Mutations in an antibody Fv directed at a Photorhabdus Tir chaperone family protein

The target is a Tir chaperone family protein from Photorhabdus, possibly a single domain of it, with the sequence: MLQEWLKKYQLELPVAGETLCIKNKQAPDVLLERFDENYLLAVKLGDYPGKVLQGVMLQLLQVNNPFSTLYPVRLTADVAGDLLLWLPLSTEATEDECDSAYHKLLDGHQALSPILNPPDDDITKPTEMMFV

The starting Fv, with VH and VL each numbered sequentially, is: VH: QVQLVQSGSELKKPGASVKVSCKASGYTFTDNPMNWVRQAPGQGLEWMGWISPKTGVPTYAQGFTGRFVFSLDTSVSTAYLQISSLKAEDTAVYYCARQDTNFEKSIFGALGLDVWGQGTTVTVSS VL: DIQMTQSPSTLSASVGDRVTITCRASQSVSSLLAWYQQKPGKAPKLLIYKASSLESGVPSRFSGSGSGTEFTLTISSLQPDDFATYYCQQGRFLTSTFGQGTKLEIK

The two are predicted to dock like this:
């Protein structure tokens, strides 16, 4: 269950409105918060550069395709315009399901972060490693 | 120290225009959307909308989609509210307010307005 | 458009009282609600974000609760400095909405 999985990080279940930070050496911070009847697990990809070509935007939208290798991870922008990867966790999620969700977010972060910081002359080219 | 400093009070006639400035300091200006809030005399707070400093794209509340224009100058960390064709009912205090976007406080960043300017009184009278 | 309705519109209370202010949303805003305090002639001050999280520097006598459509702000023991107008604000959607305000007056 989620509570047992959180104990690995010396954390307890968040109360409503509380956001927890799961820190792991050499990995981006992953956030967990209660949202309605579920928990949300999320990682920030980085600052949106304010200008992205149409081809890159289509590639980013394809992350949300149910046949994506990152399924069921979702890609959205927050109010600041920063891109997030996230997924909901059931209150009934097993420790293995929590661990799998956590690592799937980290895999998505690693695969997609280069898209947000490409070389200027290559902003149109998708990262070749994104769908391997 | 995080601060928002607004331009001084304005006295205007109907039909004129006004441009209120809001200069930010003590943080990275592009990290946080800037909100505008109106308060007519003796009335409550009215959210007018916000502008993204990353994209320059404004979002306006219903009722503020016409004569009200949000803009930015990121080189001087300043947000602007321009009101054209001023009417007597535009008489109010106008606040700028920074959206808190600390990811560690909220995953989707829909936090409260954590820093406010001092307000700019705009008076429209014939 | 989300309507935010506060009750009561005006509340009279004495120092030391426990007071509760309610905010209702016309549709679920989850926990994405903030509370503000405003004194006459001053800018509003953020008290609570995400329904129940206390902003830094806000006294612990302030608390918030609720989720979905119904939210409360509670002051456990009123102090003289707490007589002000209080506003809720929903922040779930691309557009935001304030409640109409609750004026807390000295009895």
């Amino acid at each position: 269950m989620l509570q047992e999985w959180l104990k690995k990080y010396q954390l307890e279940l968040p109360v409503a409105g509380e956001t927890l930070c799961i820190k792991n050496k050499q990995a981006p911070d992953v956030l967990l918060e209660r949202f309605d009847e579920n928990y949300l697990l999320a990682v920030k990809l980085g600052d949106y550069p304010g200008k992205v070509l149409q081809g890159v935007m289509l590639q980013l939208l394809q992350v949300n395709n149910p046949f994506s290798t990152l399924y069921p991870v979702r890609l959205t922008a927050d109010v600041a315009g920063d891109l997030l990867l996230w997924l909901p966790l059931s209150t009934e999620a097993t420790e293995d399901e929590c661990d799998s969700a956590y690592h799937k977010l980290l895999d998505g972060h690693q695969a997609l972060s280069p898209i947000l910081n490409p070389p200027d002359d290559d902003i149109t080219k998708p990262t070749e490693m994104m769908f391997v | 120290q995080v601060q928002l400093v607004q331009s001084g009070s304005e006295l205007k006639k109907p039909g004129a225009s006004v441009k209120v400035s809001c200069k930010a300091s003590g943080y990275t200006f592009t990290d946080n959307p800037m909100n505008w809030v109106r308060q007519a005399p003796g009335q409550g707070l009215e959210w007018m909308g916000w502008i993204s400093p990353k994209t320059g794209v404004p979002t306006y509340a219903q009722g503020f989609t016409g004569r009200f224009v949000f803009s930015l100058d990121t080189s001087v960390s300043t947000a602007y509210l321009q009101i054209s064709s001023l009417k007597a009912e535009d008489t109010a205090v106008y606040y700028c307010a920074r959206q808190d976007t600390n990811f560690e406080k909220s995953i989707f960043g829909a936090l409260g307005l954590d820093v406010w300017g001092q307000g700019t009184t705009v008076t429209v009278s014939s | 458009d989300i309507q935010m309705t506060q009750s009561p519109s005006t509340l009279s209370a004495s120092v030391g009282d426990r007071v509760t202010i309610t905010c209702r949303a016309s549709q679920s805003v989850s926990s994405l609600l903030a509370w503000y305090q405003q004194k006459p002639g001053k800018a509003p001050k953020l008290l609570i974000y995400k329904a129940s999280s206390l902003e830094s520097g806000v006294p612990s006598r302030f608390s918030g609760s609720g989720s979905g459509t119904e939210f409360t702000l509670t002051i456990s023991s009123l102090q003289p400095d707490d007589f002000a107008t209080y506003y809720c604000q929903q922040g779930r959607f691309l557009t935001s909405t304030f409640g109409q305000g609750t004026k807390l007056e000295i009895k």

All structures and changes in binding described here are computational predictions, and none has been checked by experiment.

Step 1 introduces VH P33I, K54R, I107H and F108V, which are predicted to destabilize the complex severely. In the starting template, VH P33 rests on target A80 and VH K54 forms a salt bridge with target D82. VH I107 lies against target L31, L32, E33, L40 and A42, while VH F108 covers target L40, L84 and W86. The mutant cannot be placed reliably, so its contacts are unknown. A polar histidine and a small valine plausibly suit this largely hydrophobic strand surface poorly.

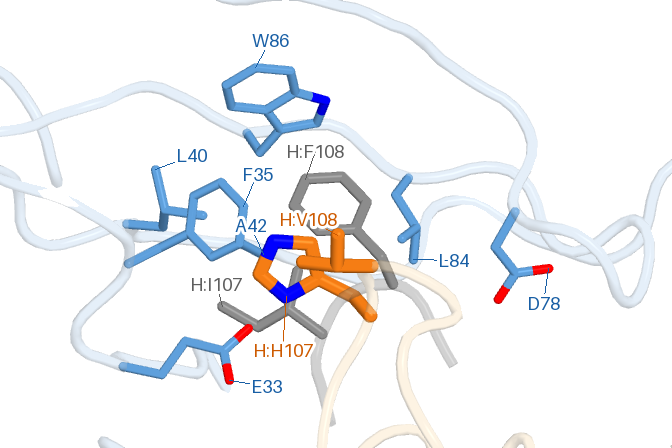
VH I107H and F108V near target E33, L40, A42, L84 and W86, with old side chains in gray, new ones in orange and target residues in blue. The close-ups each come from a single predicted structure, whose polar contacts are dashed; the text goes by what most predictions agree on, which may be fewer bonds.

Step 2 combines VH D31S and E104D with VL G91A, and predicted binding is essentially unchanged. Shortening VH E104 ends its close approach to the like-charged target D29, but the acid remains and only grazes target T19 and L31. VH 31 skims target A80 as either residue, and VL 91 makes no lasting contact. The template is retained.

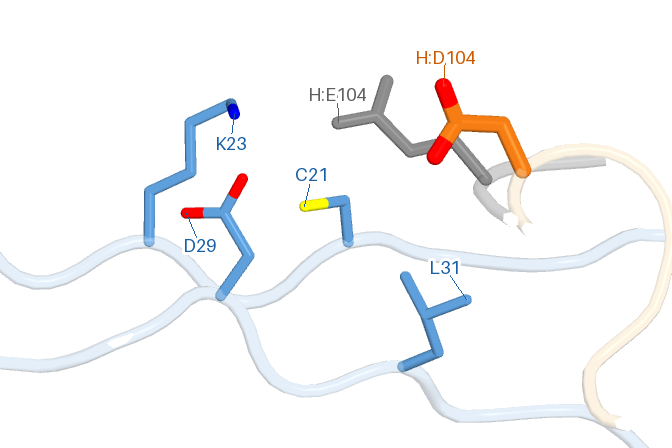
VH E104D with target K23, D29 and L31.

In step 3, VH S106H with VL S30Y and K50Y is expected to hurt binding. VL K50 forms a salt bridge with target E33 and hydrogen bonds to target T19 and the G17 backbone. Tyrosine still reaches G17 and hydrogen bonds to E33, but gives up the charge pairing and the other polar links. VL Y30 stays on target F35 without serine's hydrogen bond to target D36, and VH 106 remains peripheral. The lost polar interactions may explain the decline, and the mutations are dropped.

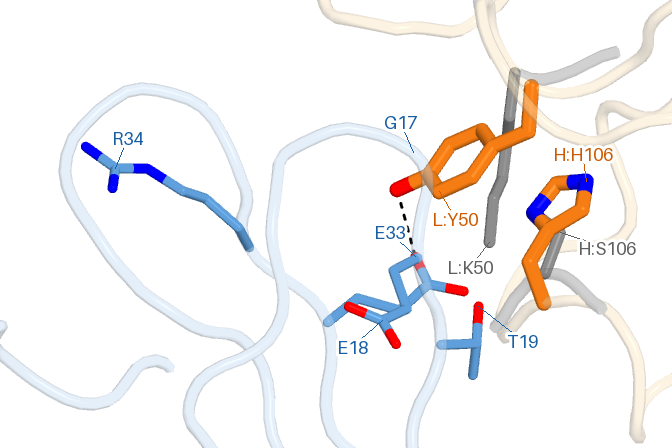
VL K50Y and VH S106H beside target G17, T19 and E33.

Step 4 makes VH M34I, F103W and S106G, which together are predicted to stabilize the complex. VH W103 meets the same target residues as phenylalanine, L31, A42, V43, K44 and L84, and its larger ring may cover them more fully. VH G106 stays at the margin near target T19 and E33, and VH 34 has no persistent contact. Elsewhere, VL R92 gains a salt bridge with target D36, while VL S30 and S53 lose hydrogen bonds and VH T55 leaves target Y48. No single mutation can be credited, and all three enter the template.

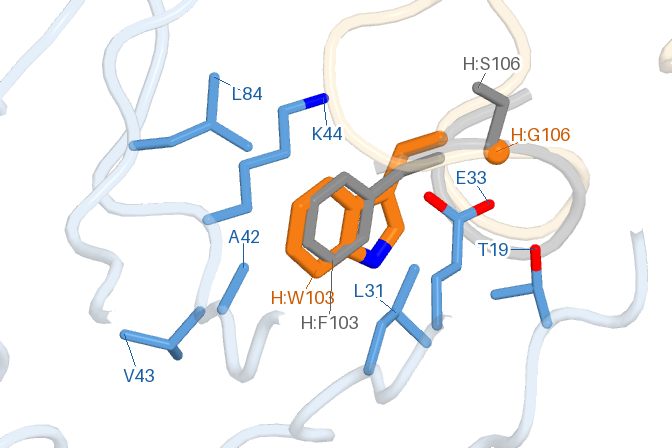
VH F103W and S106G with target T19, L31, E33, A42, K44 and L84.

With VH S52V and E104G and VL S31A and G91L in step 5, predicted binding is stronger. Glycine removes the VH 104 acid from beside target D29, which could ease repulsion, although merely moving that charge away in step 2 brought no net gain. VL A31 settles against target A16, which serine only brushed. VH V52 edges toward target V79 and A80, and VH W50 now contacts V79, though VH W103 slips off target L84. VL L91 has no stable contact to explain any contribution. This variant becomes the template.

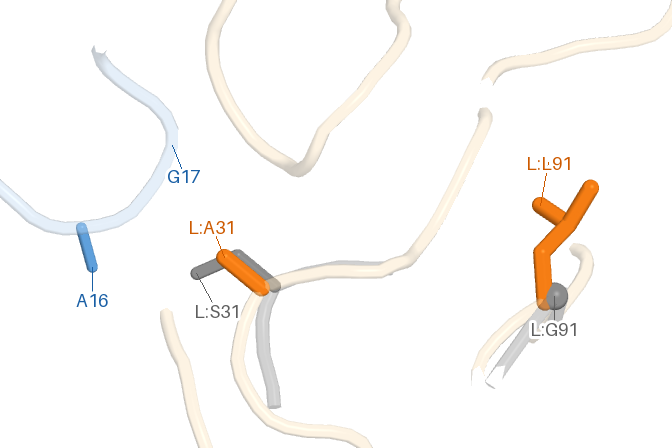
VL S31A and G91L with target A16 and G17.

Step 6 tests VH P33T, G104V, G106I and F108L, and predicted binding is far weaker. No credible complex emerges. The template's VH F108 covers target L40, L84 and W86 and makes a main-chain hydrogen bond with target V79, while VH P33 lies on target V79 and A80. Losing the aromatic ring may loosen this packing, and β-branched residues in place of the glycines may strain CDR-H3. These effects cannot be separated, and the template stands.

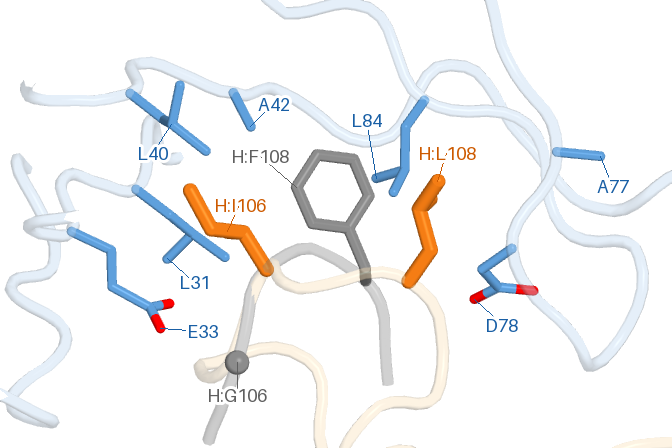
VH F108L and G106I among target L31, E33, L40, A42 and L84.

In step 7, VH V52S and W103F with VL T95P leave the predicted stability about the same. VH F103 keeps tryptophan's contacts with target L31, A42, V43 and K44 and also reaches L84, suggesting that either aromatic residue can serve. VH S52 gives up only a marginal approach to target V79 and A80, and VL 95 does not engage the target. Nothing is carried forward.

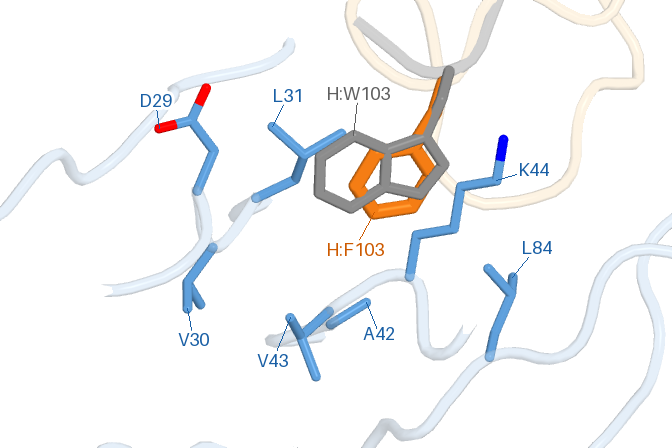
VH W103F against target L31, A42, V43, K44 and L84.

Step 8 pairs VL S30T with R92I and is expected to hurt binding greatly. VL R92 lies along target F35 and pairs with target D36, whereas the shorter, uncharged isoleucine holds neither. VL T30 keeps F35 but loses serine's hydrogen bond to the D36 backbone. VL A31 also leaves target A16, and a new contact between VL F93 and target V79 apparently does not compensate. The loss of polar partners for D36 is a likely cause, and the pair is discarded.

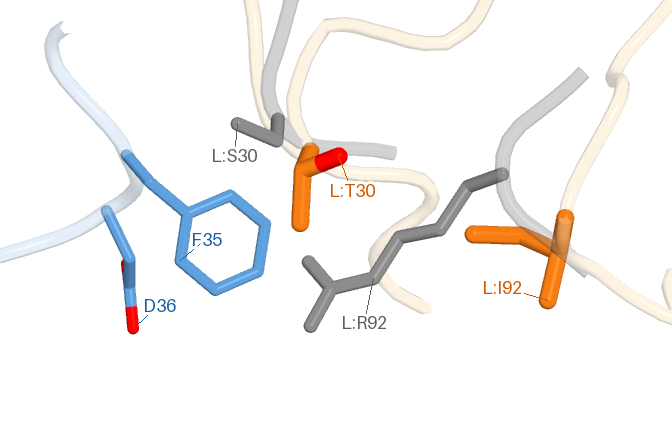
VL S30T and R92I beside target F35 and D36.

Step 9 introduces VH W103F and G106S with VL A31T and L91A, and the complex is predicted to be much less stable. VH F103 here holds target L31 and K44 but not A42 or V43. VL T31 shifts from target A16 to G17, while VH S106 stays marginal and VL 91 remains unengaged. Since step 7 tolerated phenylalanine, its poorer seating may reflect the accompanying mutations. The contacts only partly explain so large a decline, and the template is kept.

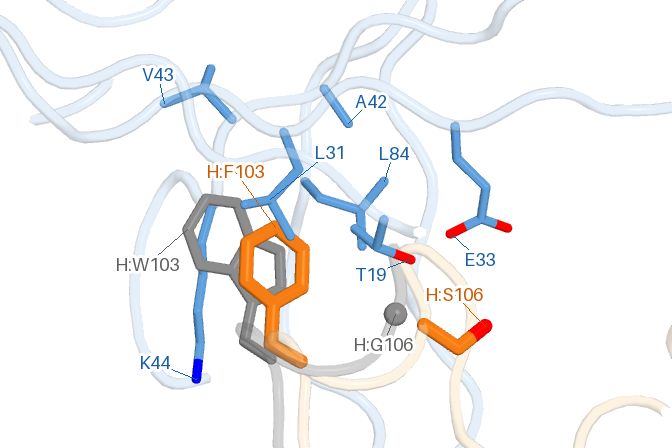
VH W103F and G106S with target T19, L31, E33, A42, V43 and K44.

In step 10, VH I107F with VL S30K, A31F and K50Y is predicted to destabilize the complex sharply. The model finds no dependable binding mode. VH I107 normally fits against target L31, E33, L40 and A42, with its backbone hydrogen bonded to E33, and a rigid ring may not fit there. VL F31 adds bulk beside target A16, VL K30 replaces the serine at target F35 and D36, and VL Y50 again removes the charge facing E33. Any of these could contribute, and none is adopted.

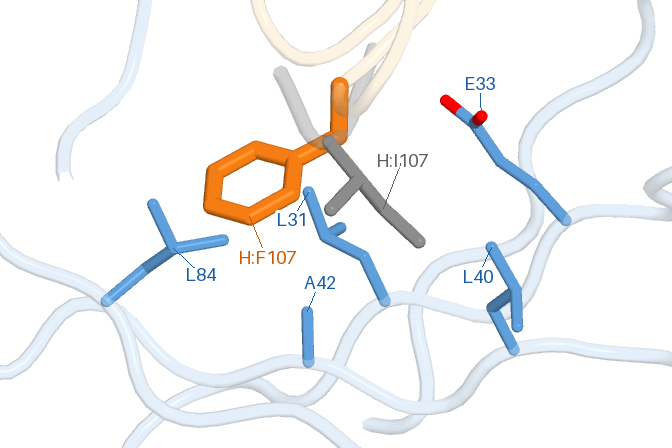
VH I107F with target L31, E33, L40, A42 and L84.

For step 11, which combines VH K54Y and T101F with VL S28H, predicted binding is weaker. VH Y54 trades lysine's salt bridges with target D47 and D82 for packing against target Y48 and G81. VH F101 extends from target A80 to V79, and VL H28 moves onto target D36. Meanwhile, VH P33 loses A80, and VH F108 loses target L84 and its backbone bond to V79. The added packing seems not to repay these losses, so the template is unchanged.

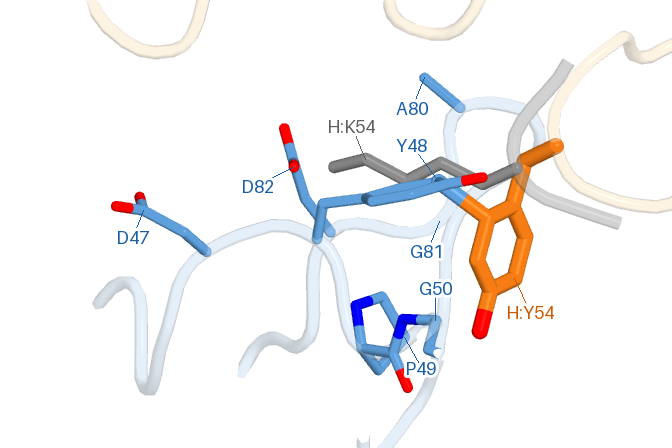
VH K54Y near target D47, Y48, G81 and D82.

Step 12 makes VH P33L and VL S30H, which are expected to weaken binding. The direct contacts look similar: VH L33 still meets target V79 and A80, and VL H30 lies on target F35 and hydrogen bonds to target D36. However, VL R92 loses its hold on F35 and D36, and VL A31 leaves target A16. The larger residue at VL 30 may displace its neighbors, though a cost from removing proline is also possible. Neither mutation is kept.

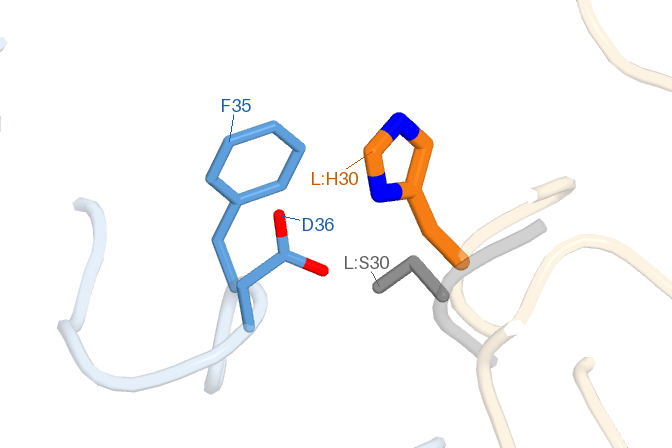
VL S30H beside target F35 and D36.

In step 13, VH I34M and G106S with VL A31T lower the predicted stability. VL T31 fails to keep alanine's contact with target A16, and VL R92 comes off target F35, although VL S30 and K50 gain hydrogen bonds. Contacts at VH 34 and 106 are unchanged. G106S and A31T also occur together in step 9, suggesting that at least one is unfavorable. The template is retained.

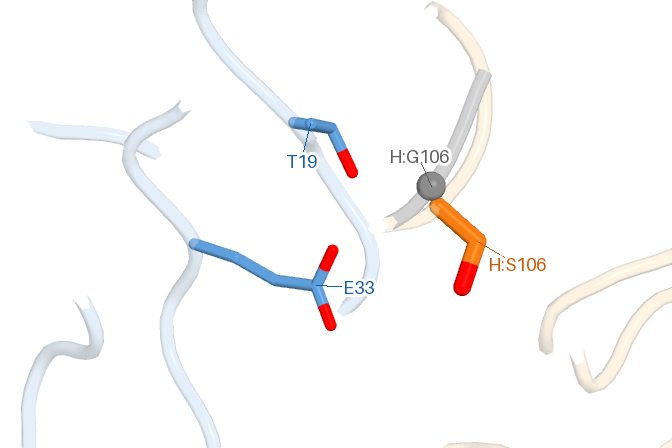
VH G106S near target T19 and E33.

Step 14 combines VH A110L with VL T95P and is predicted to stabilize the complex. Alanine at VH 110 scarcely reaches target V79, whereas the longer leucine makes a firm hydrophobic contact with it. VL P95 has no sustained contact and was part of the neutral step 7. Leucine is therefore the likelier source of the gain, though it is not tested alone. Both mutations are carried forward.

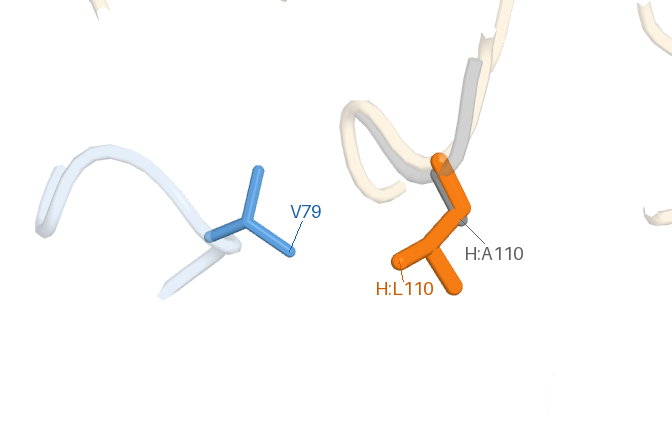
VH A110L beside target V79.

The best design carries VH M34I, S52V, F103W, E104G, S106G and A110L, and VL S31A, G91L and T95P. Its interface is modelled with confidence, and its predicted binding is far stronger than that of the starting Fv. Its sequence is: VH: QVQLVQSGSELKKPGASVKVSCKASGYTFTDNPINWVRQAPGQGLEWMGWIVPKTGVPTYAQGFTGRFVFSLDTSVSTAYLQISSLKAEDTAVYYCARQDTNWGKGIFGLLGLDVWGQGTTVTVSS VL: DIQMTQSPSTLSASVGDRVTITCRASQSVSALLAWYQQKPGKAPKLLIYKASSLESGVPSRFSGSGSGTEFTLTISSLQPDDFATYYCQQLRFLPSTFGQGTKLEIK

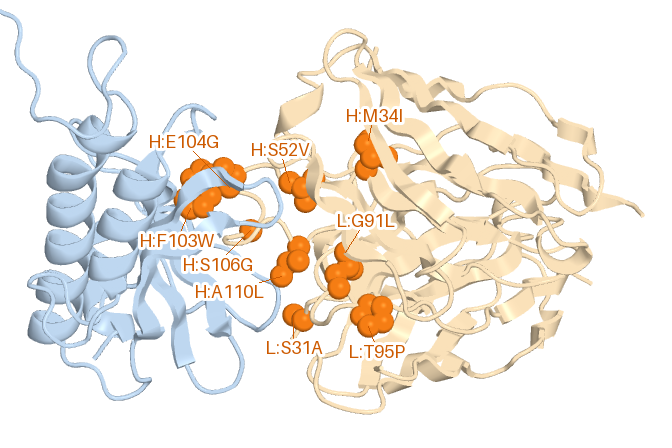
The whole final complex, with the target in pale blue, the Fv in pale orange and side chains that differ from the start as orange spheres.

Overall, the predictions favor a hydrophobic CDR-H3 across the target strands: tryptophan or phenylalanine at VH 103 against target L31, V43 and K44, isoleucine at VH 107 against L31, L40 and A42, and phenylalanine at VH 108 against L40, L84 and W86. Target V79 and A80 suit nonpolar partners such as VH P33, W50, V52 and L110. Around this core, the favored designs offer positive charges to target acids, with VH K54 at D82, VL K50 at E33 and VL R92 at D36. They keep small residues at VL 30 and 31, beside target F35 and A16, and glycines at VH 104 and 106. Because mutations are only tested in groups, individual preferences remain inferences. The predictions argue against removing those positive charges, replacing VH I107, shrinking VH F108, enlarging VL 30 or 31, or putting bulky residues in place of those glycines.